Student: The target is a membrane-binding protein from Alphaproteobacteria.

Target sequence: MNRLTPILLTTLLCLTSSIALGETVSTSDLEKRSGIIYKKKSNIPFTGSVKGSSVDGYFFKKTYKNGQVAGPYESYHKNGQLWFRGSFKNGKYEGRWESYYSDGRLNHQYTGTYKNGEKISD

Starting nanobody sequence: QVQLQESGGGLVQAGGSLRLSCATSTHTYIPLYFAWFRQAPGKEREFVAVLDVSEGTTDYANSVKNRFTISRDNAKNTVYLQMNSLKPEDTAVYYCAAEDVATDYVGQKFRFNWGQGTQVTVSS

All structures and binding effects here are computed rather than measured, and may be mistaken.

Does I30S make the binder bind the target better?

Tutor: No, it is predicted to bind far worse than the starting design, which remains the reference. The binder's Ile30, in CDR1, rests against the target's Phe84, Tyr93 and Tyr110, and its backbone hydrogen-bonds to Tyr93. With serine, the binder cannot be placed reliably, so there are no new contacts to inspect. A small polar side chain is probably a poor cover for those aromatic rings.

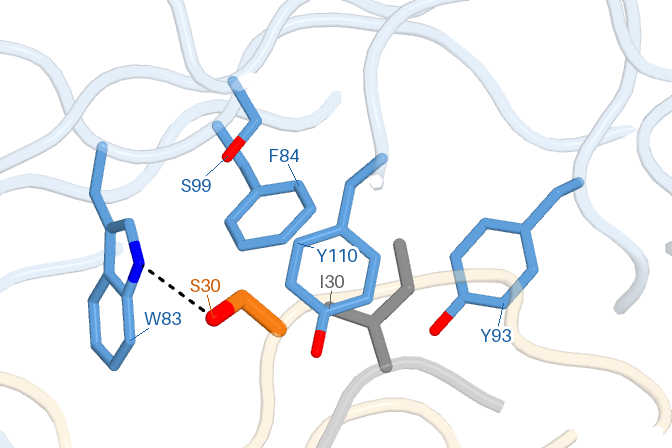
I30S is shown with the old side chain in gray, the new one in orange, and target residues including Phe84, Tyr93 and Tyr110 in blue. Each close-up shows one of several predicted models, with close polar atoms joined by dashes; the discussion ignores those that don't recur across predictions.

Student: Does R111D leave binding intact?

Tutor: Yes, and predicted binding improves, so this becomes the reference. Arg111, in the binder's CDR3, only grazes the target's Ser54, Val55 and Tyr58, whereas aspartate forms a salt bridge with target Lys32. Elsewhere, binder Ile30 reaches target Trp97. The gain could come from removing a long, positive side chain near that lysine, so the new bridge need not be the cause.

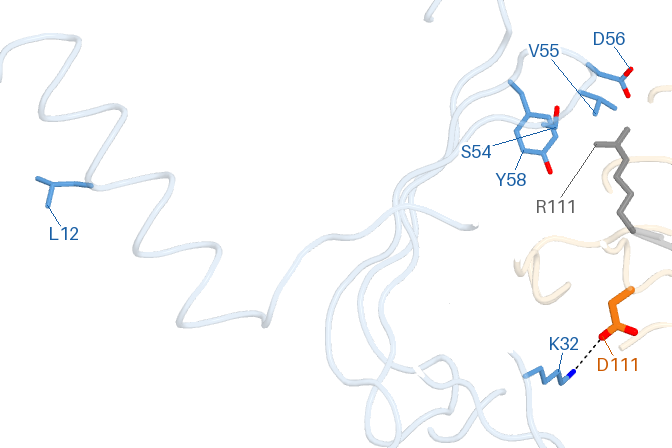
R111D is shown with target Lys32, Ser54, Val55, Asp56 and Tyr58.

Student: Does the L32Y variant enhance binding to the target?

Tutor: No, it reduces predicted binding, and leucine stays. The binder's Leu32, in CDR1, lies against the target's Tyr58, Trp83 and Phe84. Tyrosine keeps those neighbours and adds a hydrogen bond to target Tyr73, while binder His27 loses touch with target Glu118. The larger ring may fit less comfortably, and a hydrogen bond does not always repay the cost of taking a hydroxyl out of water.

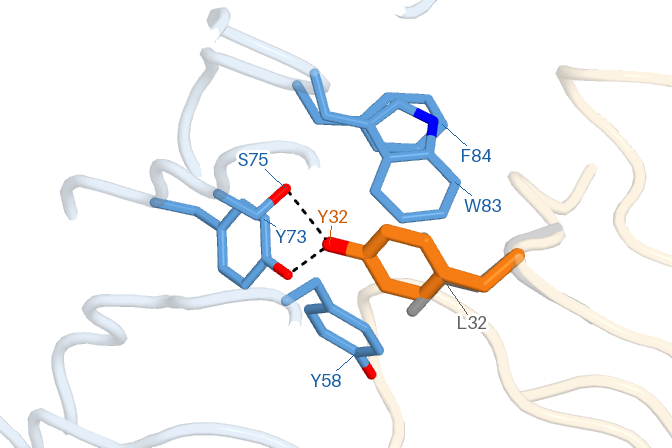
L32Y is shown among target Tyr58, Tyr73, Trp83 and Phe84.

Student: Say what D52R does to the interaction with the target.

Tutor: Nothing notable; the modelled interaction holds, and the reference is unchanged. Asp52, in the binder's CDR2, has no lasting contact with the target. Arginine forms a salt bridge with target Asp56, and binder Glu55 trades its hydrogen bond to target Ser102 for a bridge to Lys78. However, CDR1 loses contacts with the target's Tyr114 and Trp83, which may cancel the benefit.

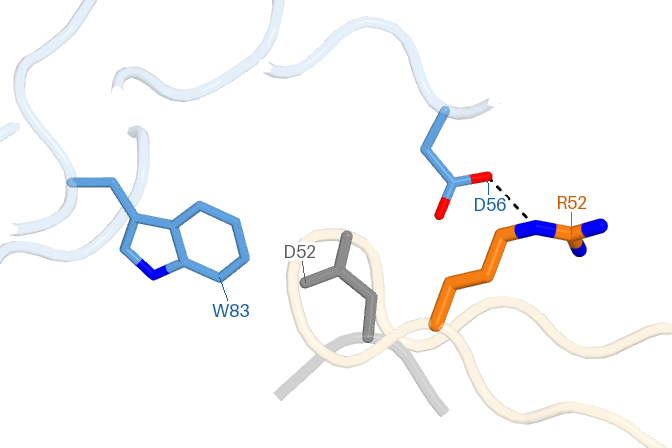
D52R is shown beside target Asp56 and Trp83.

Student: Is the A102W variant worse at binding than the reference?

Tutor: Yes, far worse in the prediction, so it is dropped. Ala102, in the binder's CDR3, tucks against the target's Phe88 and Tyr93. The tryptophan variant yields no trustworthy arrangement of the complex. The likely explanation is that a space suited to a methyl group cannot take a bulky indole.

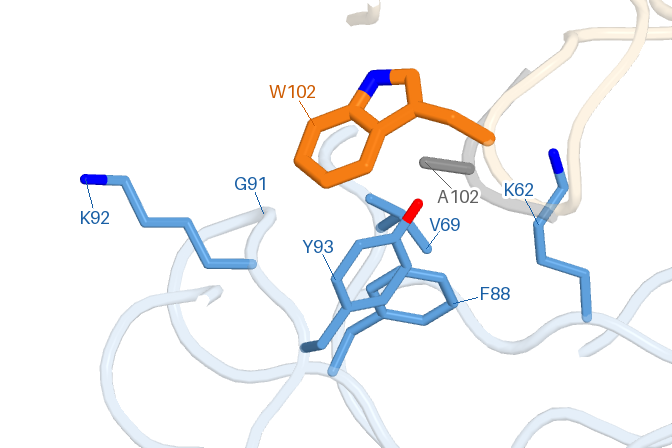
A102W is shown with target residues including Lys62, Val69, Phe88 and Tyr93.

Student: Does I30P make the binder bind better?

Tutor: No, it is expected to bind worse, and isoleucine stays. Proline still meets the target's Phe84, Tyr93 and Tyr110, but gives up Trp97, Tyr114 and the backbone hydrogen bond to Tyr93. It has less reach than isoleucine, restricts the backbone and lacks an amide hydrogen, any of which could contribute.

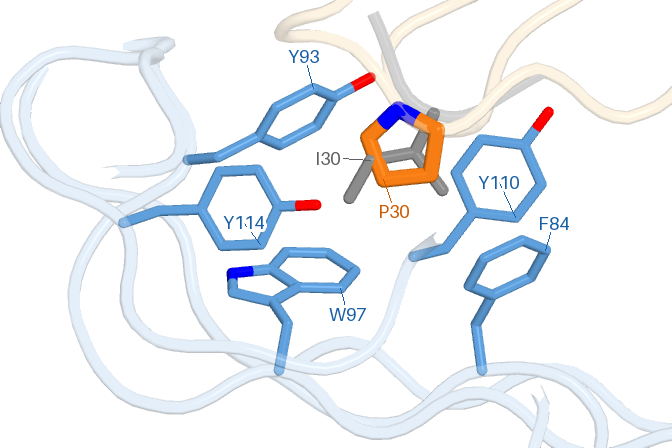
I30P is shown among target Phe84, Tyr93, Trp97, Tyr110 and Tyr114.

Student: Does Y105E leave binding intact?

Tutor: No, it impairs predicted binding and is not kept. Tyr105, in the binder's CDR3, leans on target Phe60. Glutamate retains that contact and adds a hydrogen bond to target Tyr58, while binder Tyr33 parts from target Trp83. A flexible, charged side chain is plausibly a poorer neighbour for phenylalanine than another aromatic ring is.

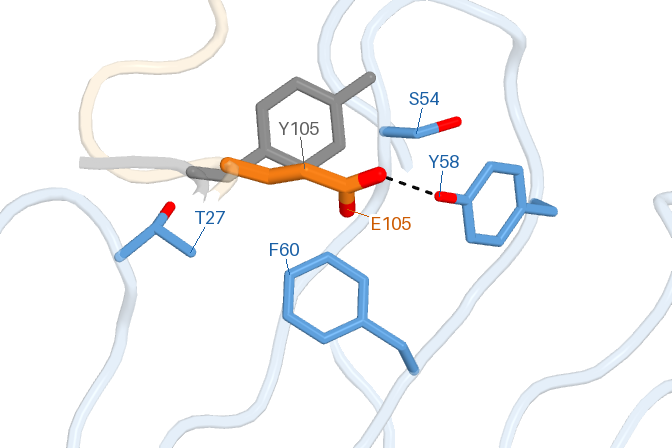
Y105E is shown with target Thr27, Ser54, Tyr58 and Phe60.

Student: Does the I30Y variant enhance binding?

Tutor: No, computed binding falls, and the reference stands. Tyrosine touches the target's Tyr93, Tyr110 and Tyr114, but loses isoleucine's contacts with Phe84 and Trp97 and its backbone hydrogen bond to Tyr93. This suggests that shape matters in the aromatic patch: a branched aliphatic side chain settles where a long, flat ring does not.

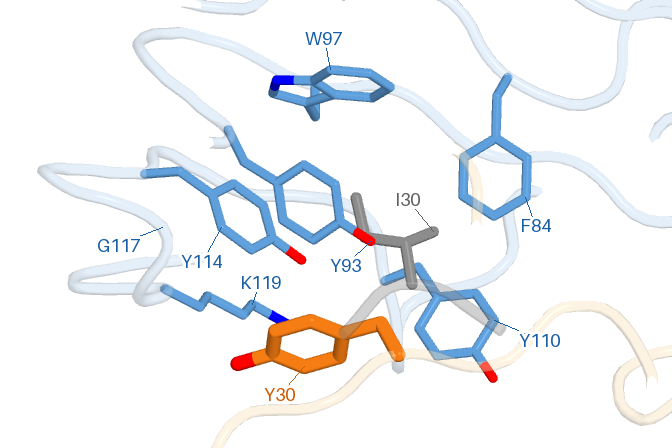
I30Y is shown with target residues including Phe84, Tyr93, Trp97, Tyr110 and Tyr114.

Student: What does D111I do to the interaction?

Tutor: Nothing notable; the predicted interaction holds, and the reference keeps Asp111. Isoleucine gives up the salt bridge to target Lys32 and finds no consistent partner, while binder Thr28 gains a hydrogen bond to target Glu118. The bridge therefore looks dispensable, and the earlier gain at this position may owe more to removing arginine.

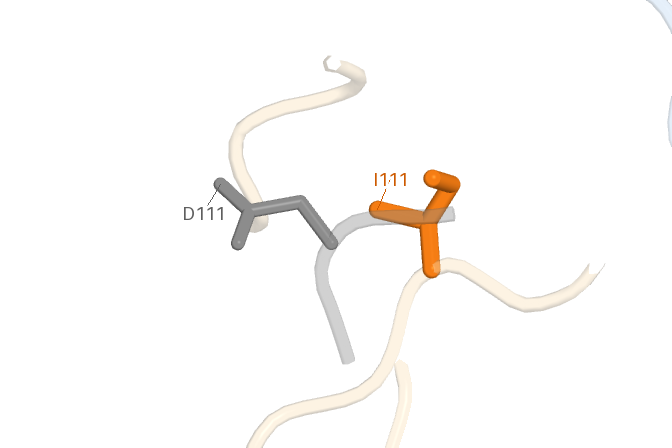
D111I is shown with the old binder laid onto the new pose and no target residue close enough to draw.

Student: Is the V101P variant worse at binding than the reference?

Tutor: No, it is predicted to be far better, and V101P/R111D becomes the reference. Val101, in the binder's CDR3, sits among the target's Tyr73, Phe84, Tyr93 and Trp97, with a backbone hydrogen bond to Lys62. Proline preserves this arrangement but exchanges Phe84 for Phe88. Further along the loop, binder Tyr105, Phe110 and Asp111 gain contact with target Thr27, Ser54 and Lys32, respectively. Proline's ring limits backbone rotation, so it may hold CDR3 in a shape that suits the target.

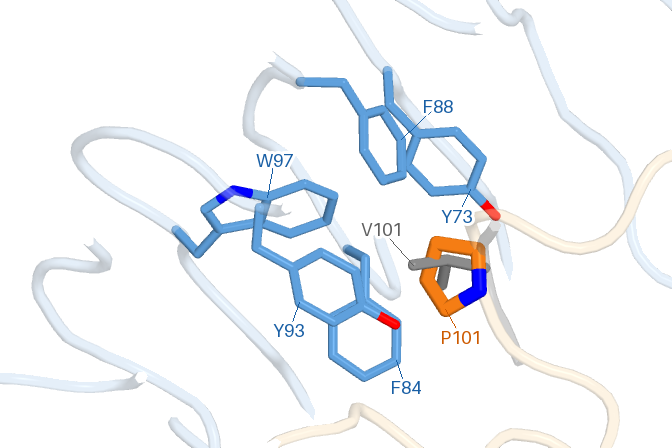
V101P is shown among target Tyr73, Phe84, Phe88, Tyr93 and Trp97.

Student: Does Q108G make the binder bind the target better?

Tutor: No, predicted binding stays about the same, and the edit is not carried forward. Gln108, in the binder's CDR3, merely brushes target Val55, as does glycine. Since the whole side chain can go with little effect, it probably contributes little to the interface.

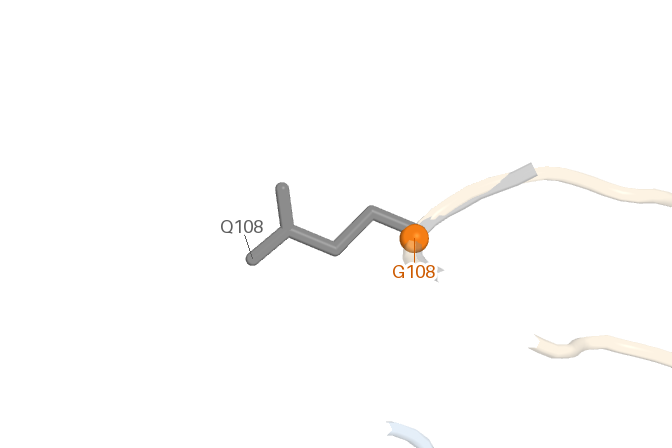
Q108G is shown with no target residue near enough to draw.

Student: Does E55N leave binding intact?

Tutor: No, it impairs modelled binding, so glutamate stays. Glu55, in the binder's CDR2, hydrogen-bonds to target Ser102, whereas asparagine makes no stable contact. Binder Tyr105 also loses a hydrogen bond to the backbone of target Val55. Being shorter and uncharged, asparagine may fall short of the serine or accept its hydrogen bond less well.

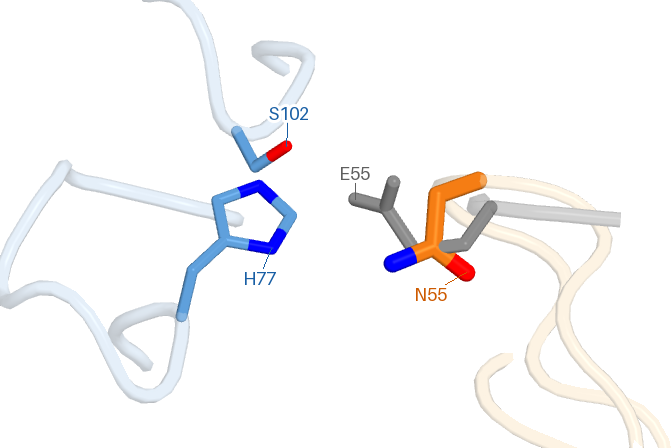
E55N is shown beside target His77 and Ser102.

Student: Does the E99M variant enhance binding?

Tutor: No, it reduces predicted binding and is set aside. Glu99, in the binder's CDR3, touches and hydrogen-bonds to target Tyr58, though it lies near the like charge of target Asp56. Methionine removes that repulsion and still touches Tyr58, but loses the hydrogen bond. Those from binder Ile30, Glu55 and Tyr105 to target Tyr93, Ser102 and Val55 also disappear. Glutamate's polar anchoring seems to outweigh its awkward charge.

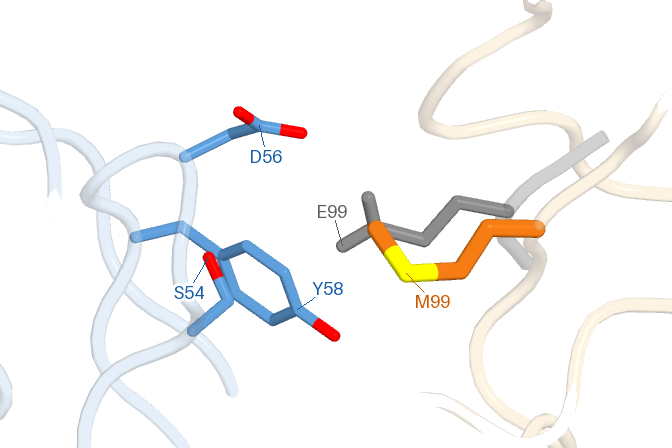
E99M is shown with target Ser54, Asp56 and Tyr58.

Student: Say what L32T does to the interaction.

Tutor: It loosens the predicted interaction, so leucine remains. Threonine keeps the target's Trp83 and Phe84 but no longer reaches Tyr58, and CDR3 loses some close contact with target Thr27, Ser54 and Lys32. Both a larger and a smaller hydroxyl-bearing residue fare worse here, suggesting a preference for a medium-sized, nonpolar side chain.

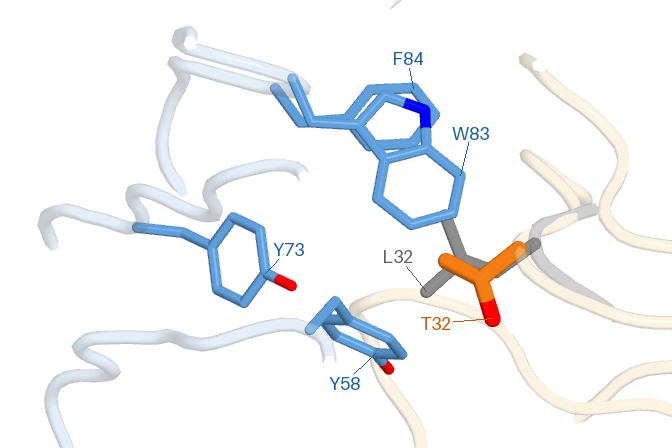
L32T is shown among target Tyr58, Tyr73, Trp83 and Phe84.

Student: Is the T103S variant worse at binding than the reference?

Tutor: Yes, it is predicted to be worse, and threonine stays. Either residue at this CDR3 position hydrogen-bonds to target Lys62 through its backbone, so the local contacts do not explain the result. Further away, binder Ile30 loses its hydrogen bond to target Tyr93 and its contact with Trp97. Threonine's branching may help set the loop's shape, but that is conjecture.

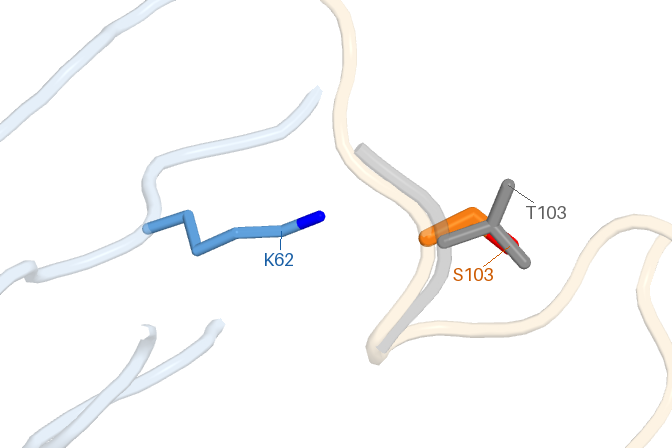
T103S is shown beside target Lys62.

Student: Does F110R make the binder bind better?

Tutor: Yes, predicted binding goes up, and V101P/F110R/R111D becomes the reference. The binder's Phe110, in CDR3, lies against the target's Ser54, Val55 and Tyr58. Arginine instead forms a salt bridge with target Asp56. Binder Tyr105 also lets go of target Val55 and hydrogen-bonds to Tyr58. A positive charge plausibly suits this acidic target loop, especially with the binder's own Glu99 near Asp56.

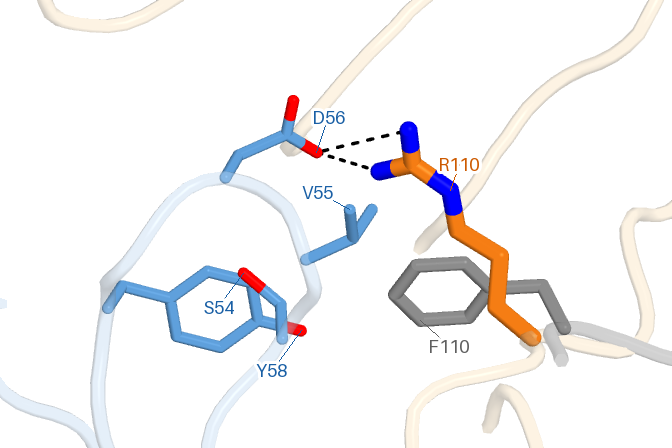
F110R is shown with target Ser54, Val55, Asp56 and Tyr58.

Student: Does I30G leave binding intact?

Tutor: No, it impairs predicted binding, and the reference stands. Glycine only skims the target's Phe84, Tyr93 and Tyr110, and loses Trp97, Tyr114 and the backbone hydrogen bond to Tyr93. Binder Tyr29 and Pro101 pick up contacts in that patch, but apparently cannot replace isoleucine's nonpolar bulk.

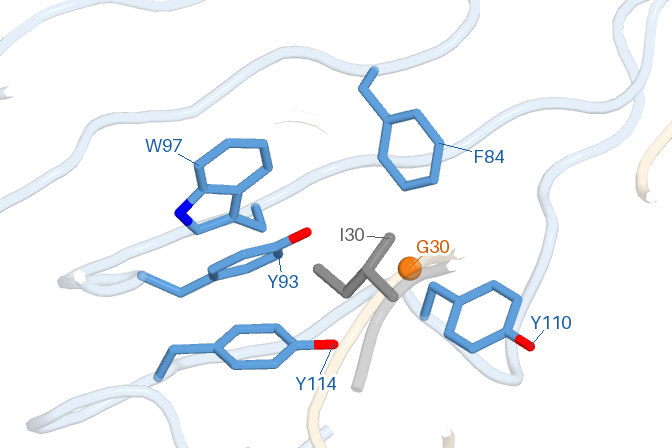
I30G is shown among target Phe84, Tyr93, Trp97, Tyr110 and Tyr114.

Student: Does the Y29L variant enhance binding?

Tutor: No, computed binding is essentially unaltered, and tyrosine stays. At this CDR1 position, both residues make only glancing contact with the target's Tyr93 and Tyr110. Binder His27 and Thr28 gain hydrogen bonds to target Glu118, while Thr28 leaves target Lys119. The side chain appears peripheral, despite being next to the binder's sensitive Ile30.

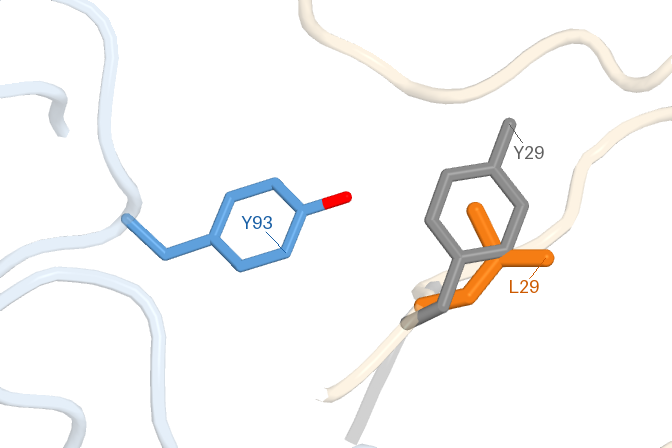
Y29L is shown beside target Tyr93.

Student: Which design comes out best overall?

Tutor: V101P/F110R/R111D, which is predicted to bind far better than the starting design and has a confidently modelled interface.

Its sequence is: QVQLQESGGGLVQAGGSLRLSCATSTHTYIPLYFAWFRQAPGKEREFVAVLDVSEGTTDYANSVKNRFTISRDNAKNTVYLQMNSLKPEDTAVYYCAAEDPATDYVGQKRDFNWGQGTQVTVSS

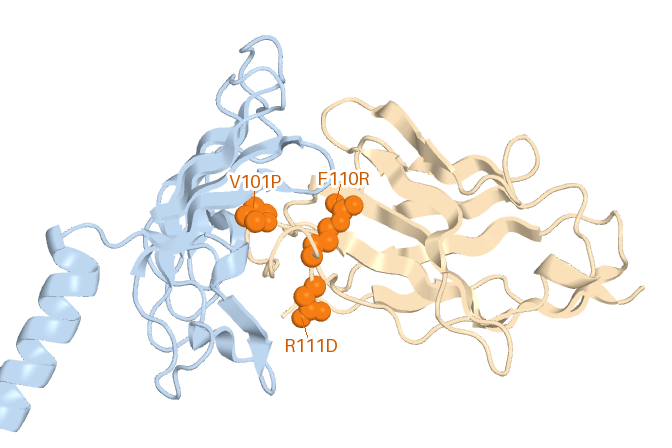
The whole final complex is shown with the target in pale blue, the binder in pale orange, and the side chains that differ from the start as orange spheres.

Student: So what does this target want from a binder?

Tutor: The predictions favor closely fitting nonpolar side chains against its aromatic surface. In the binder's CDR1, that means Ile30 against target Phe84, Tyr93, Trp97, Tyr110 and Tyr114, and Leu32 against target Tyr58, Trp83 and Phe84. In CDR3, they favor a rigid Pro101 and a small Ala102 beside target Phe88.

Around that core, they favor binder Glu55 and Glu99 hydrogen-bonding to target Ser102 and Tyr58, an aromatic binder Tyr105 against target Phe60, threonine over serine at binder position 103, and a positive binder Arg110 facing target Asp56. Binder Asp104 pairs with target Lys32, though no trial tests it. Binder position 111 does about as well with isoleucine as with aspartate, and positions 29, 52 and 108 tolerate the edits tried.

On the binder, the predictions argue against shrinking Ile30 or Leu32 or swapping them for tyrosine, and against proline at 30, great bulk at 102 and arginine at 111. They also caution against judging an edit by a new hydrogen bond or salt bridge alone, since keeping the existing fit often appears to matter more.